The target was the NifU N-terminal domain-containing protein of the NIF system for FeS cluster assembly, from an Acidobacteriota bacterium.

Target sequence: MNQYSETFLDHYRRPRNLGDLVDSDAVAIVHNEICGDVLRVAIAVEPDTEAERRRIIAIRFKAYGCAATIAVASVISEMVVGTRVADIDRIDDDDVVAALDGLPAGRIHAVVLGRAALREAIAQLS

Starting nanobody, numbered sequentially along its chain: EVQLVESGGGLVQAGGSLRLSCVASGITIAGHWMAWYRQPPGNERDWVATISDDTIKYADSVKGRFTVSRDNAKNTLYLQMNSLEPEDTATYYCWDQFDKIWGQGTLVTVSS

Here is the predicted structure of the unmutated complex.
């Protein structure tokens, strides 16, 4: 029985925006204490705009962990480009699950981790 | 010395099309996050589109009408603008995230 959608498998096998972001504006590293996964997110924001109104304009991530952490980070990285930092929480867990065409309930912790990494990166913006 | 030079702007009637070019010199843009912005007369610069090797995203106001692309052999970023409307009138700029530089801009005027 296939537990993962084709969309999930695509993001796992060909993750988008993997790697380092040169001249990033903020970097966060988060750990999932339950499964030991590590997620590093680097972002850059548009210049010359008030801090809360700035859009995320570039993103890259590195993940060390399970397939769900990789696939989730990949899809989140696509979803957030063009989004204002003040509006990031409008992308909720269900939005991420829908973008992957489903995710087993036992893997929702990967979504929590991905969103936490993004929030922590945003918190580092000056 | 790194610079970005936009071209392809001009006067076009509503419903028409234009293709803008952004030629980079002094760097290779392959792998960079690049963006298009526009500044309508008397207004602030607005985001239009962003491109990386893996991601292309558009502002809602241009989605379905504009297409961003890149030609690495020519070190050039493009913006294909179709179904132009008077509210698309603006100076269009390209931006390179890696180098933190803007182009000089190219004016697009869409008449009714």
């Amino acid at each position: 029985m296939n537990q993962y959608s084709e969309t999930f498998l695509d993001h796992y096998r060909r993750p988008r925006n993997l790697g380092d972001l040169v001249d990033s504006d903020a970097v966060a590293i988060v750990h999932n204490e339950i499964c030991g996964d590590v997620l590093r997110v680097a972002i850059a924001v548009e210049p010359d705009t008030e801090a809360e109104r700035r859009r995320i304009i570039a993103i890259r991530f590195k993940a060390y962990g399970c397939a769900a952490t990789i696939a989730v980070a990949s899809v989140i990285s696509e979803m957030v480009v063009g989004t204002r930092v003040a509006d990031i929480d409008r992308i909720d867990d269900d939005d991420v699950v829908a973008a992957l065409d489903g995710l087993p309930a036992g893997r929702i912790h990967a979504v929590v981790l991905g969103r936490a990494a993004l929030r922590e990166a945003i918190a580092q913006l000056s | 010395e790194v610079q970005l030079v936009e071209s392809g702007g001009g006067l076009v009637q509503a419903g028409g099309s234009l293709r803008l070019s952004c030629v980079a010199s002094g760097i290779t843009i392959a792998g960079h996050w690049m963006a298009w912005y526009r500044q309508p007369p008397g207004n602030e610069r607005d985001w239009v589109a962003t491109i990386s090797d893996d991601t292309i995203k558009y502002a809602d106001s241009v989605k379905g009408r504009f297409t961003v692309s890149r030609d690495n052999a020519k070190n050039t970023l493009y913006l294909q603008m179709n179904s132009l409307e008077p509210e698309d009138t603006a100076t269009y700029y390209c931006w390179d995230q890696f180098d933190k530089i803007w182009g000089q801009g190219t004016l697009v005027t869409v008449s009714s």

All structures and binding changes here were predicted by a model, and none was measured.

Round 1 made the replacement T50W in the binder's CDR2, where threonine rested against target I57 and V81. Relative to the starting design, the first parent, it greatly weakened the predicted interaction. The model found no reliable bound arrangement, perhaps because an indole could not fit the space a threonine had filled.

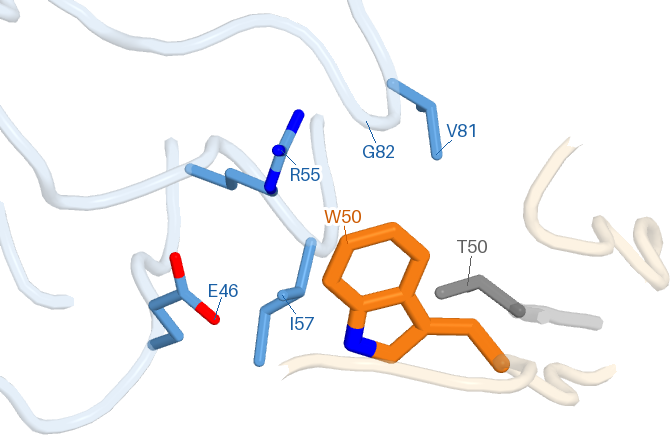
T50W near target I57 and V81, with the old side chain gray, the new one orange and target residues blue. Dashes in these pictures mark polar contacts in a single prediction; the text counts only contacts that most of the models share.

Round 2 tried W33F in CDR1, where tryptophan lay against target N17, I57, A58, I59 and V81. Predicted affinity rose, and this variant became the parent. Phenylalanine kept A58 and I59 and traded the other contacts for L21 and R60. Binder S52 gained a hydrogen bond to target N17, and binder Q97 reached target L21. The smaller ring may have let its neighbors settle closer.

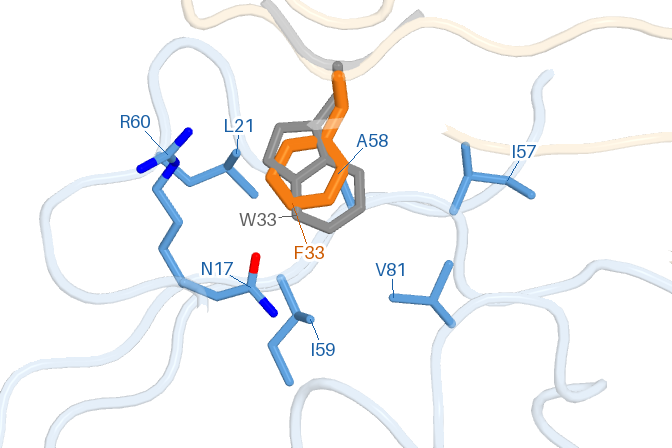
W33F among target N17, L21, I57, A58, I59, R60 and V81.

Round 3 tested F33Q, replacing the ring that touched target L21, A58, I59 and R60. The change strongly disfavored binding in the model, and the parent stayed. No dependable complex emerged. A flexible, polar amide was probably a poor partner for this largely nonpolar patch.

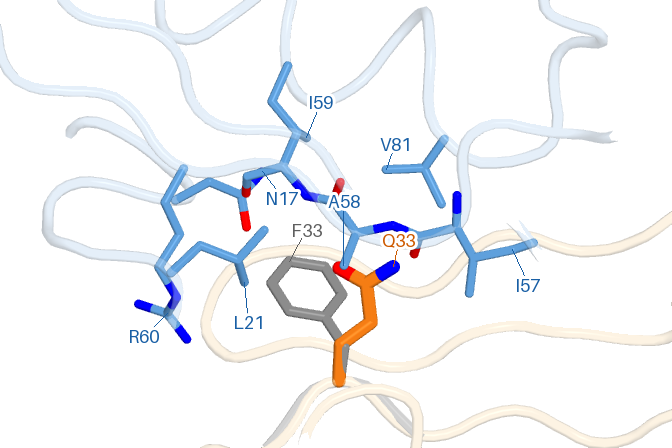
F33Q laid onto the parent's pose, near target L21, A58, I59 and R60.

In round 4, S52G removed the CDR2 hydroxyl that hydrogen-bonded to target N17. The parent remained by far the better predicted binder. Glycine made no steady contact, and binder Q97 lost target L21. A new salt bridge from binder D53 to target R60 apparently could not make up for the missing hydrogen bond or a looser loop.

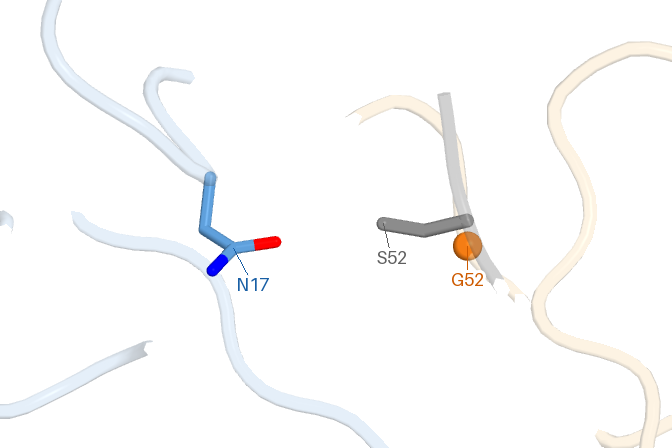
S52G beside target N17.

Round 5 put S52N at the same position, offering target N17 an amide in place of the hydroxyl. The model expected sharply diminished binding and could not place the binder with confidence. Asparagine can form hydrogen bonds too, but its extra length may have spoiled the geometry.

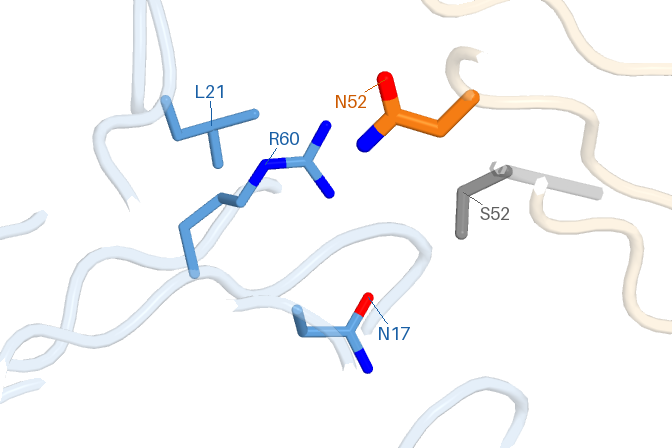
S52N near target N17, L21 and R60.

Round 6 moved to CDR3 with K100H. The lysine had leaned on target D23 and formed a salt bridge with D25. This replacement severely weakened the predicted interaction, leaving no trustworthy pose. Histidine, shorter and mostly uncharged, likely suited these acidic residues less well.

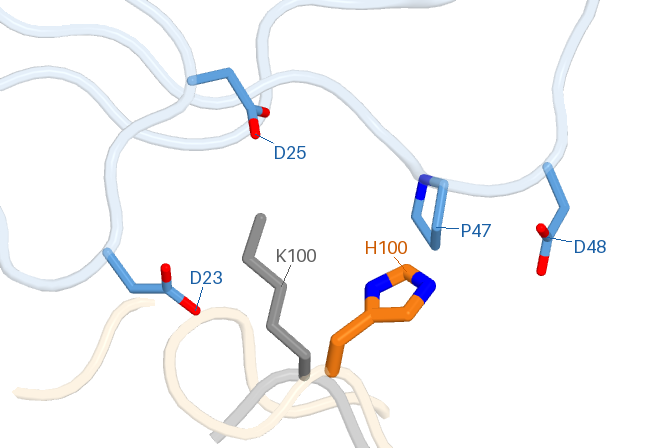
K100H laid onto the parent's pose, near target D23 and D25.

Round 7 tried F33L on the ring contacting target L21, A58, I59 and R60. Computed affinity fell steeply, and the binder had no convincing placement. Since leucine is also hydrophobic, the position seemed to need the breadth of a flat ring as well.

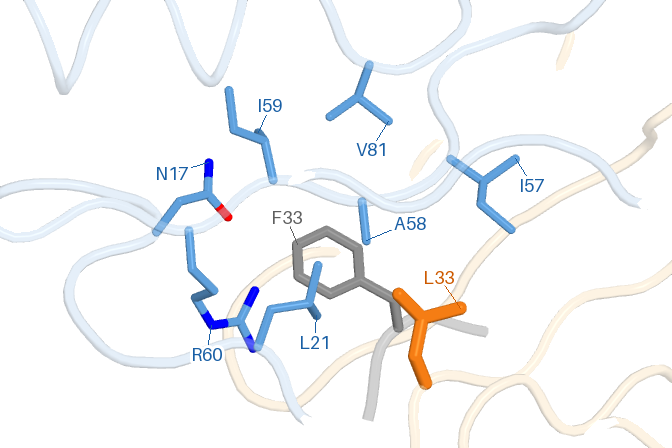
F33L near target L21, A58, I59 and R60.

Round 8 made S52A, exchanging the hydrogen-bond partner of target N17 for a plain methyl group. It heavily disfavored predicted binding, with no well-defined complex. Together with glycine and asparagine, alanine suggested that both serine's hydroxyl and its small size mattered.

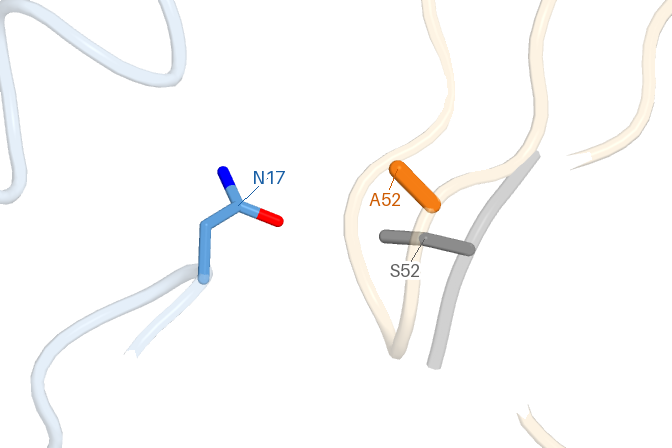
S52A laid onto the parent's pose, beside target N17.

Round 9 shortened a CDR3 side chain with Q97N. Glutamine had touched target L21, A44 and A58 and hydrogen-bonded to the backbone of V22 and D23. The variant outperformed the parent in predicted binding and took its place, carrying W33F and Q97N forward. Asparagine touched only target I57. Binder F33 also lost target L21, binder T50 lost target I57, and binder K100 lost its salt bridge to target D25. The contacts did not explain the gain, though they suggested that the salt bridge was not the whole reason lysine had mattered.

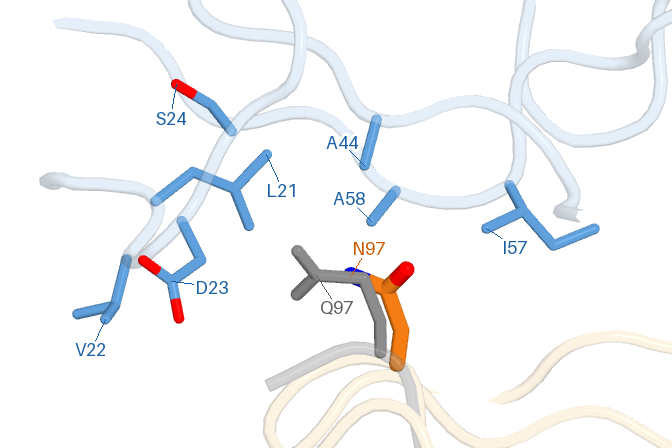
Q97N among target L21, V22, D23, A44, I57 and A58.

Round 10 tested T55H in CDR2, where threonine hydrogen-bonded to target N17 and touched V81. Given this replacement, the model expected much poorer binding than the new parent's and settled on no firm pose. An imidazole was probably too bulky to serve both contacts as threonine's hydroxyl and methyl could.

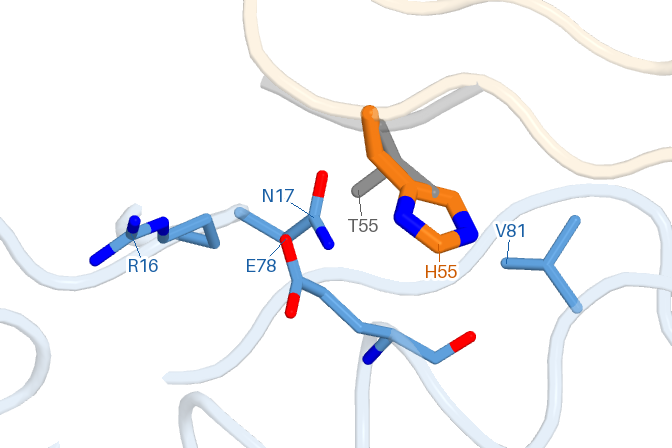
T55H laid onto the parent's pose, near target N17 and V81.

Round 11 introduced F33Y, adding a hydroxyl to the ring that now lay against target A58, I59 and R60. It weakened the predicted interaction, and the parent was kept. Tyrosine touched target I57, A58 and I59 and hydrogen-bonded to N17 and the I59 backbone, but lost R60. The new bonds may not have repaid the cost of burying a polar group and shifting the ring.

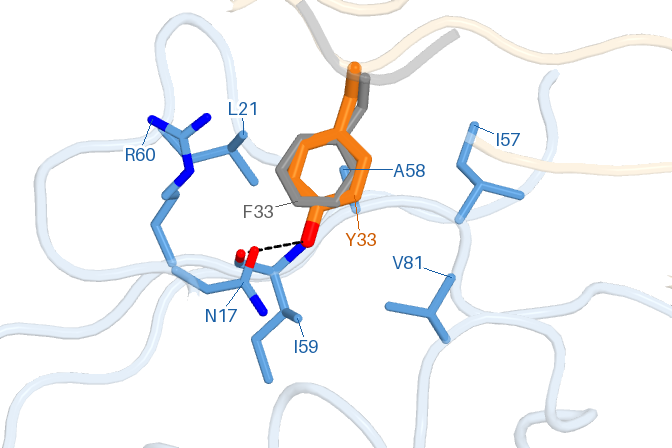
F33Y among target N17, I57, A58, I59 and R60.

Round 12 restored the original residue with F33W, again replacing the ring on target A58, I59 and R60. Predicted affinity dropped a long way, and no credible complex formed. Tryptophan had supported a bound pose in the starting design, which differed only in having binder Q97, so the larger ring appeared especially ill-suited alongside N97.

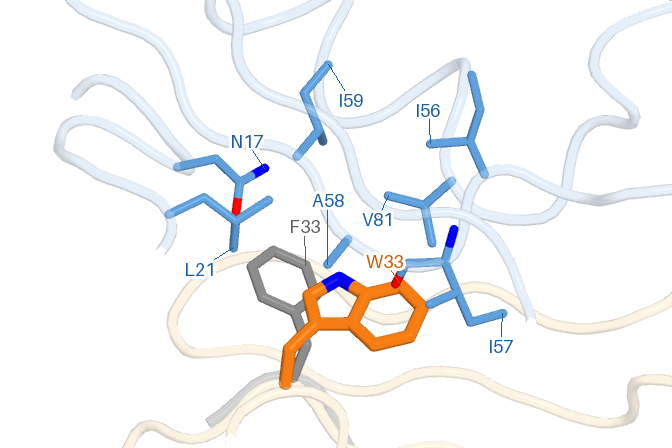
F33W laid onto the parent's pose, near target I57, A58 and I59.

Round 13 tried A35V in CDR1, where alanine only grazed target I57. The replacement disfavored modelled binding and was not kept. Valine made fuller contact with target I57, and binder F33 regained target L21. These added contacts did not account for the decline, though a branched side chain may have crowded the site.

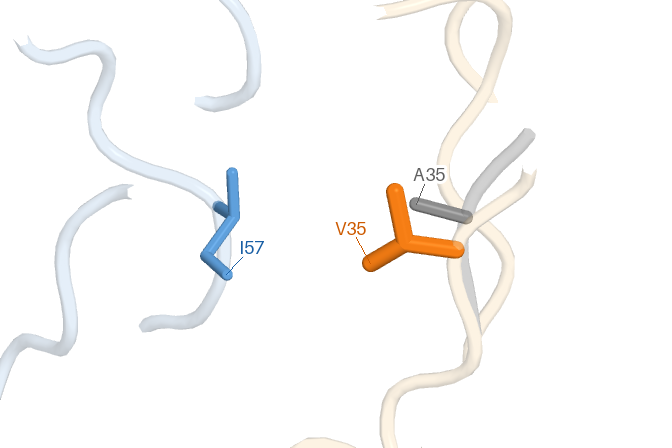
A35V beside target I57.

Round 14 made D54S in CDR2. The aspartate had lain against target R16 and hydrogen-bonded to the backbone of N17. The parent stayed far ahead as a predicted binder, and the variant's position on the target was uncertain. Serine lacked the reach and the negative charge that plausibly suited a site next to arginine.

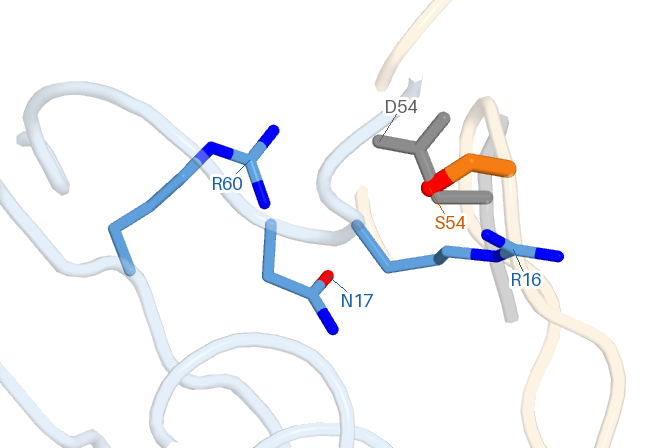
D54S near target R16, N17 and R60.

Round 15 replaced the same aspartate, the partner of target R16 and N17, through D54I. Expected binding was greatly diminished, again without a reliable pose. With both a small polar residue and a hydrophobic one faring badly, the carboxylate looked like the important feature.

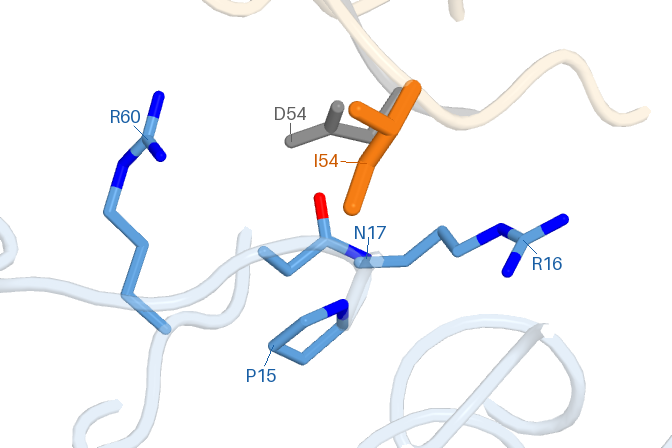
D54I laid onto the parent's pose, near target R16 and N17.

Round 16 repeated F33L, now alongside binder N97 and with the ring contacting target A58, I59 and R60. It drastically weakened the predicted interaction, and the model could not seat the binder securely. The apparent need for a ring held with either residue at binder position 97.

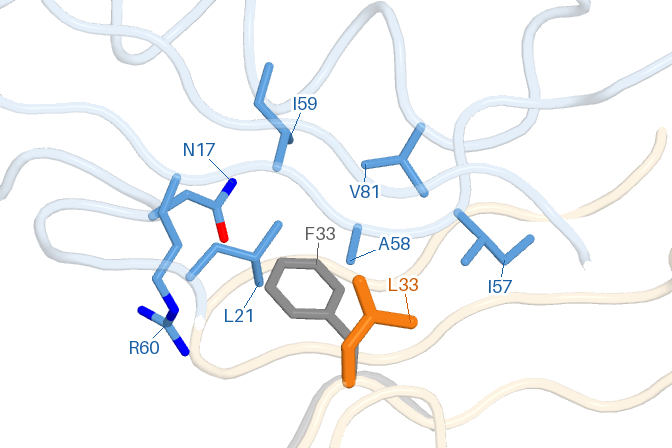
F33L laid onto the parent's pose, near target A58, I59 and R60.

Round 17 tested K57N in CDR2. This binder lysine had hydrogen-bonded to the backbone of target E78, M79 and V81 while lying along V81. Computed affinity fell sharply, with no dependable complex. Lysine's long chain likely delivered a positive charge to exposed carbonyls at the end of a target helix, which short, neutral asparagine could not do.

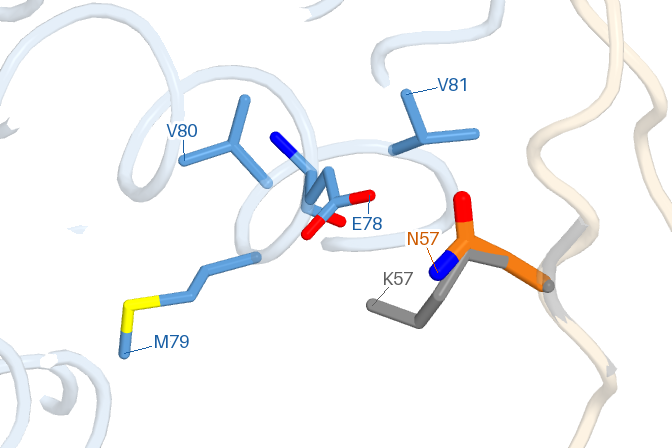
K57N laid onto the parent's pose, near target E78, M79 and V81.

Round 18 made F98R in CDR3, where phenylalanine touched target V22. It favored predicted binding and was kept. Arginine held the V22 contact, and binder F33 regained target L21. Its charge may have suited the acidic surroundings, including target D23, although no salt bridge appeared.

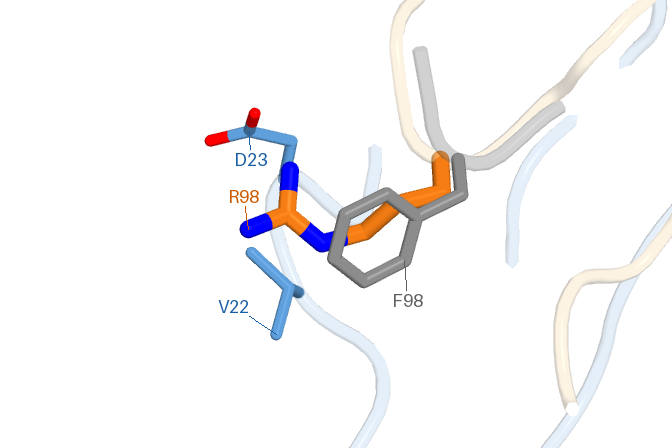
F98R near target V22 and D23.

The best design overall combined W33F, Q97N and F98R. Its interface was confidently modelled, and it was predicted to bind far better than the starting nanobody.

Final sequence: EVQLVESGGGLVQAGGSLRLSCVASGITIAGHFMAWYRQPPGNERDWVATISDDTIKYADSVKGRFTVSRDNAKNTLYLQMNSLEPEDTATYYCWDNRDKIWGQGTLVTVSS

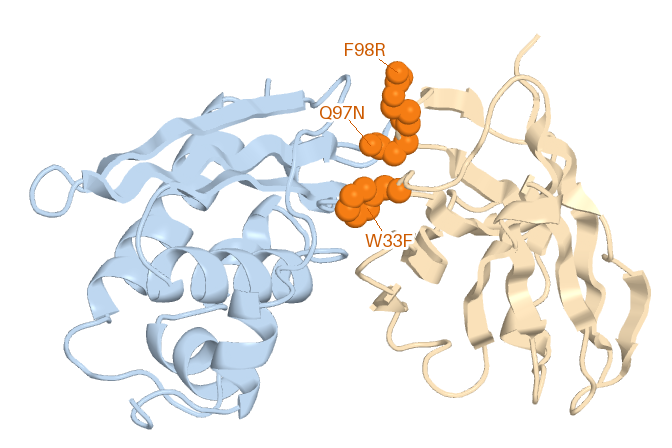
The final complex, with the target pale blue, the binder pale orange and the side chains that differ from the start as orange spheres.

For this target, the predictions favored a plain phenyl ring at binder position 33, against target L21, A58, I59 and R60. Tryptophan, tyrosine, leucine and glutamine all did worse there. Nearby, they favored keeping binder A35 and T50 small, beside target I57 and V81 respectively.

In CDR2, they favored a precise polar set: the small hydroxyl residues S52 and T55 for target N17, acidic D54 beside target R16, and long, basic K57 for the backbone of target E78, M79 and V81. In CDR3, they preferred the shorter amide N97 and the basic residues R98 and K100 along target V22 and D23. Binder framework residues Y37 (on target E46) and W47 (on target R55, I57 and G82), along with W95 and W102 (on target P47), also formed part of the interface but were never varied.

The predictions argued against adding bulk at the small positions, disturbing the CDR2 hydrogen bonds, and shortening either lysine. They also argued against choosing replacements simply for extra contacts, since F33Y and A35V added some and lowered predicted binding, while Q97N shed several and raised it.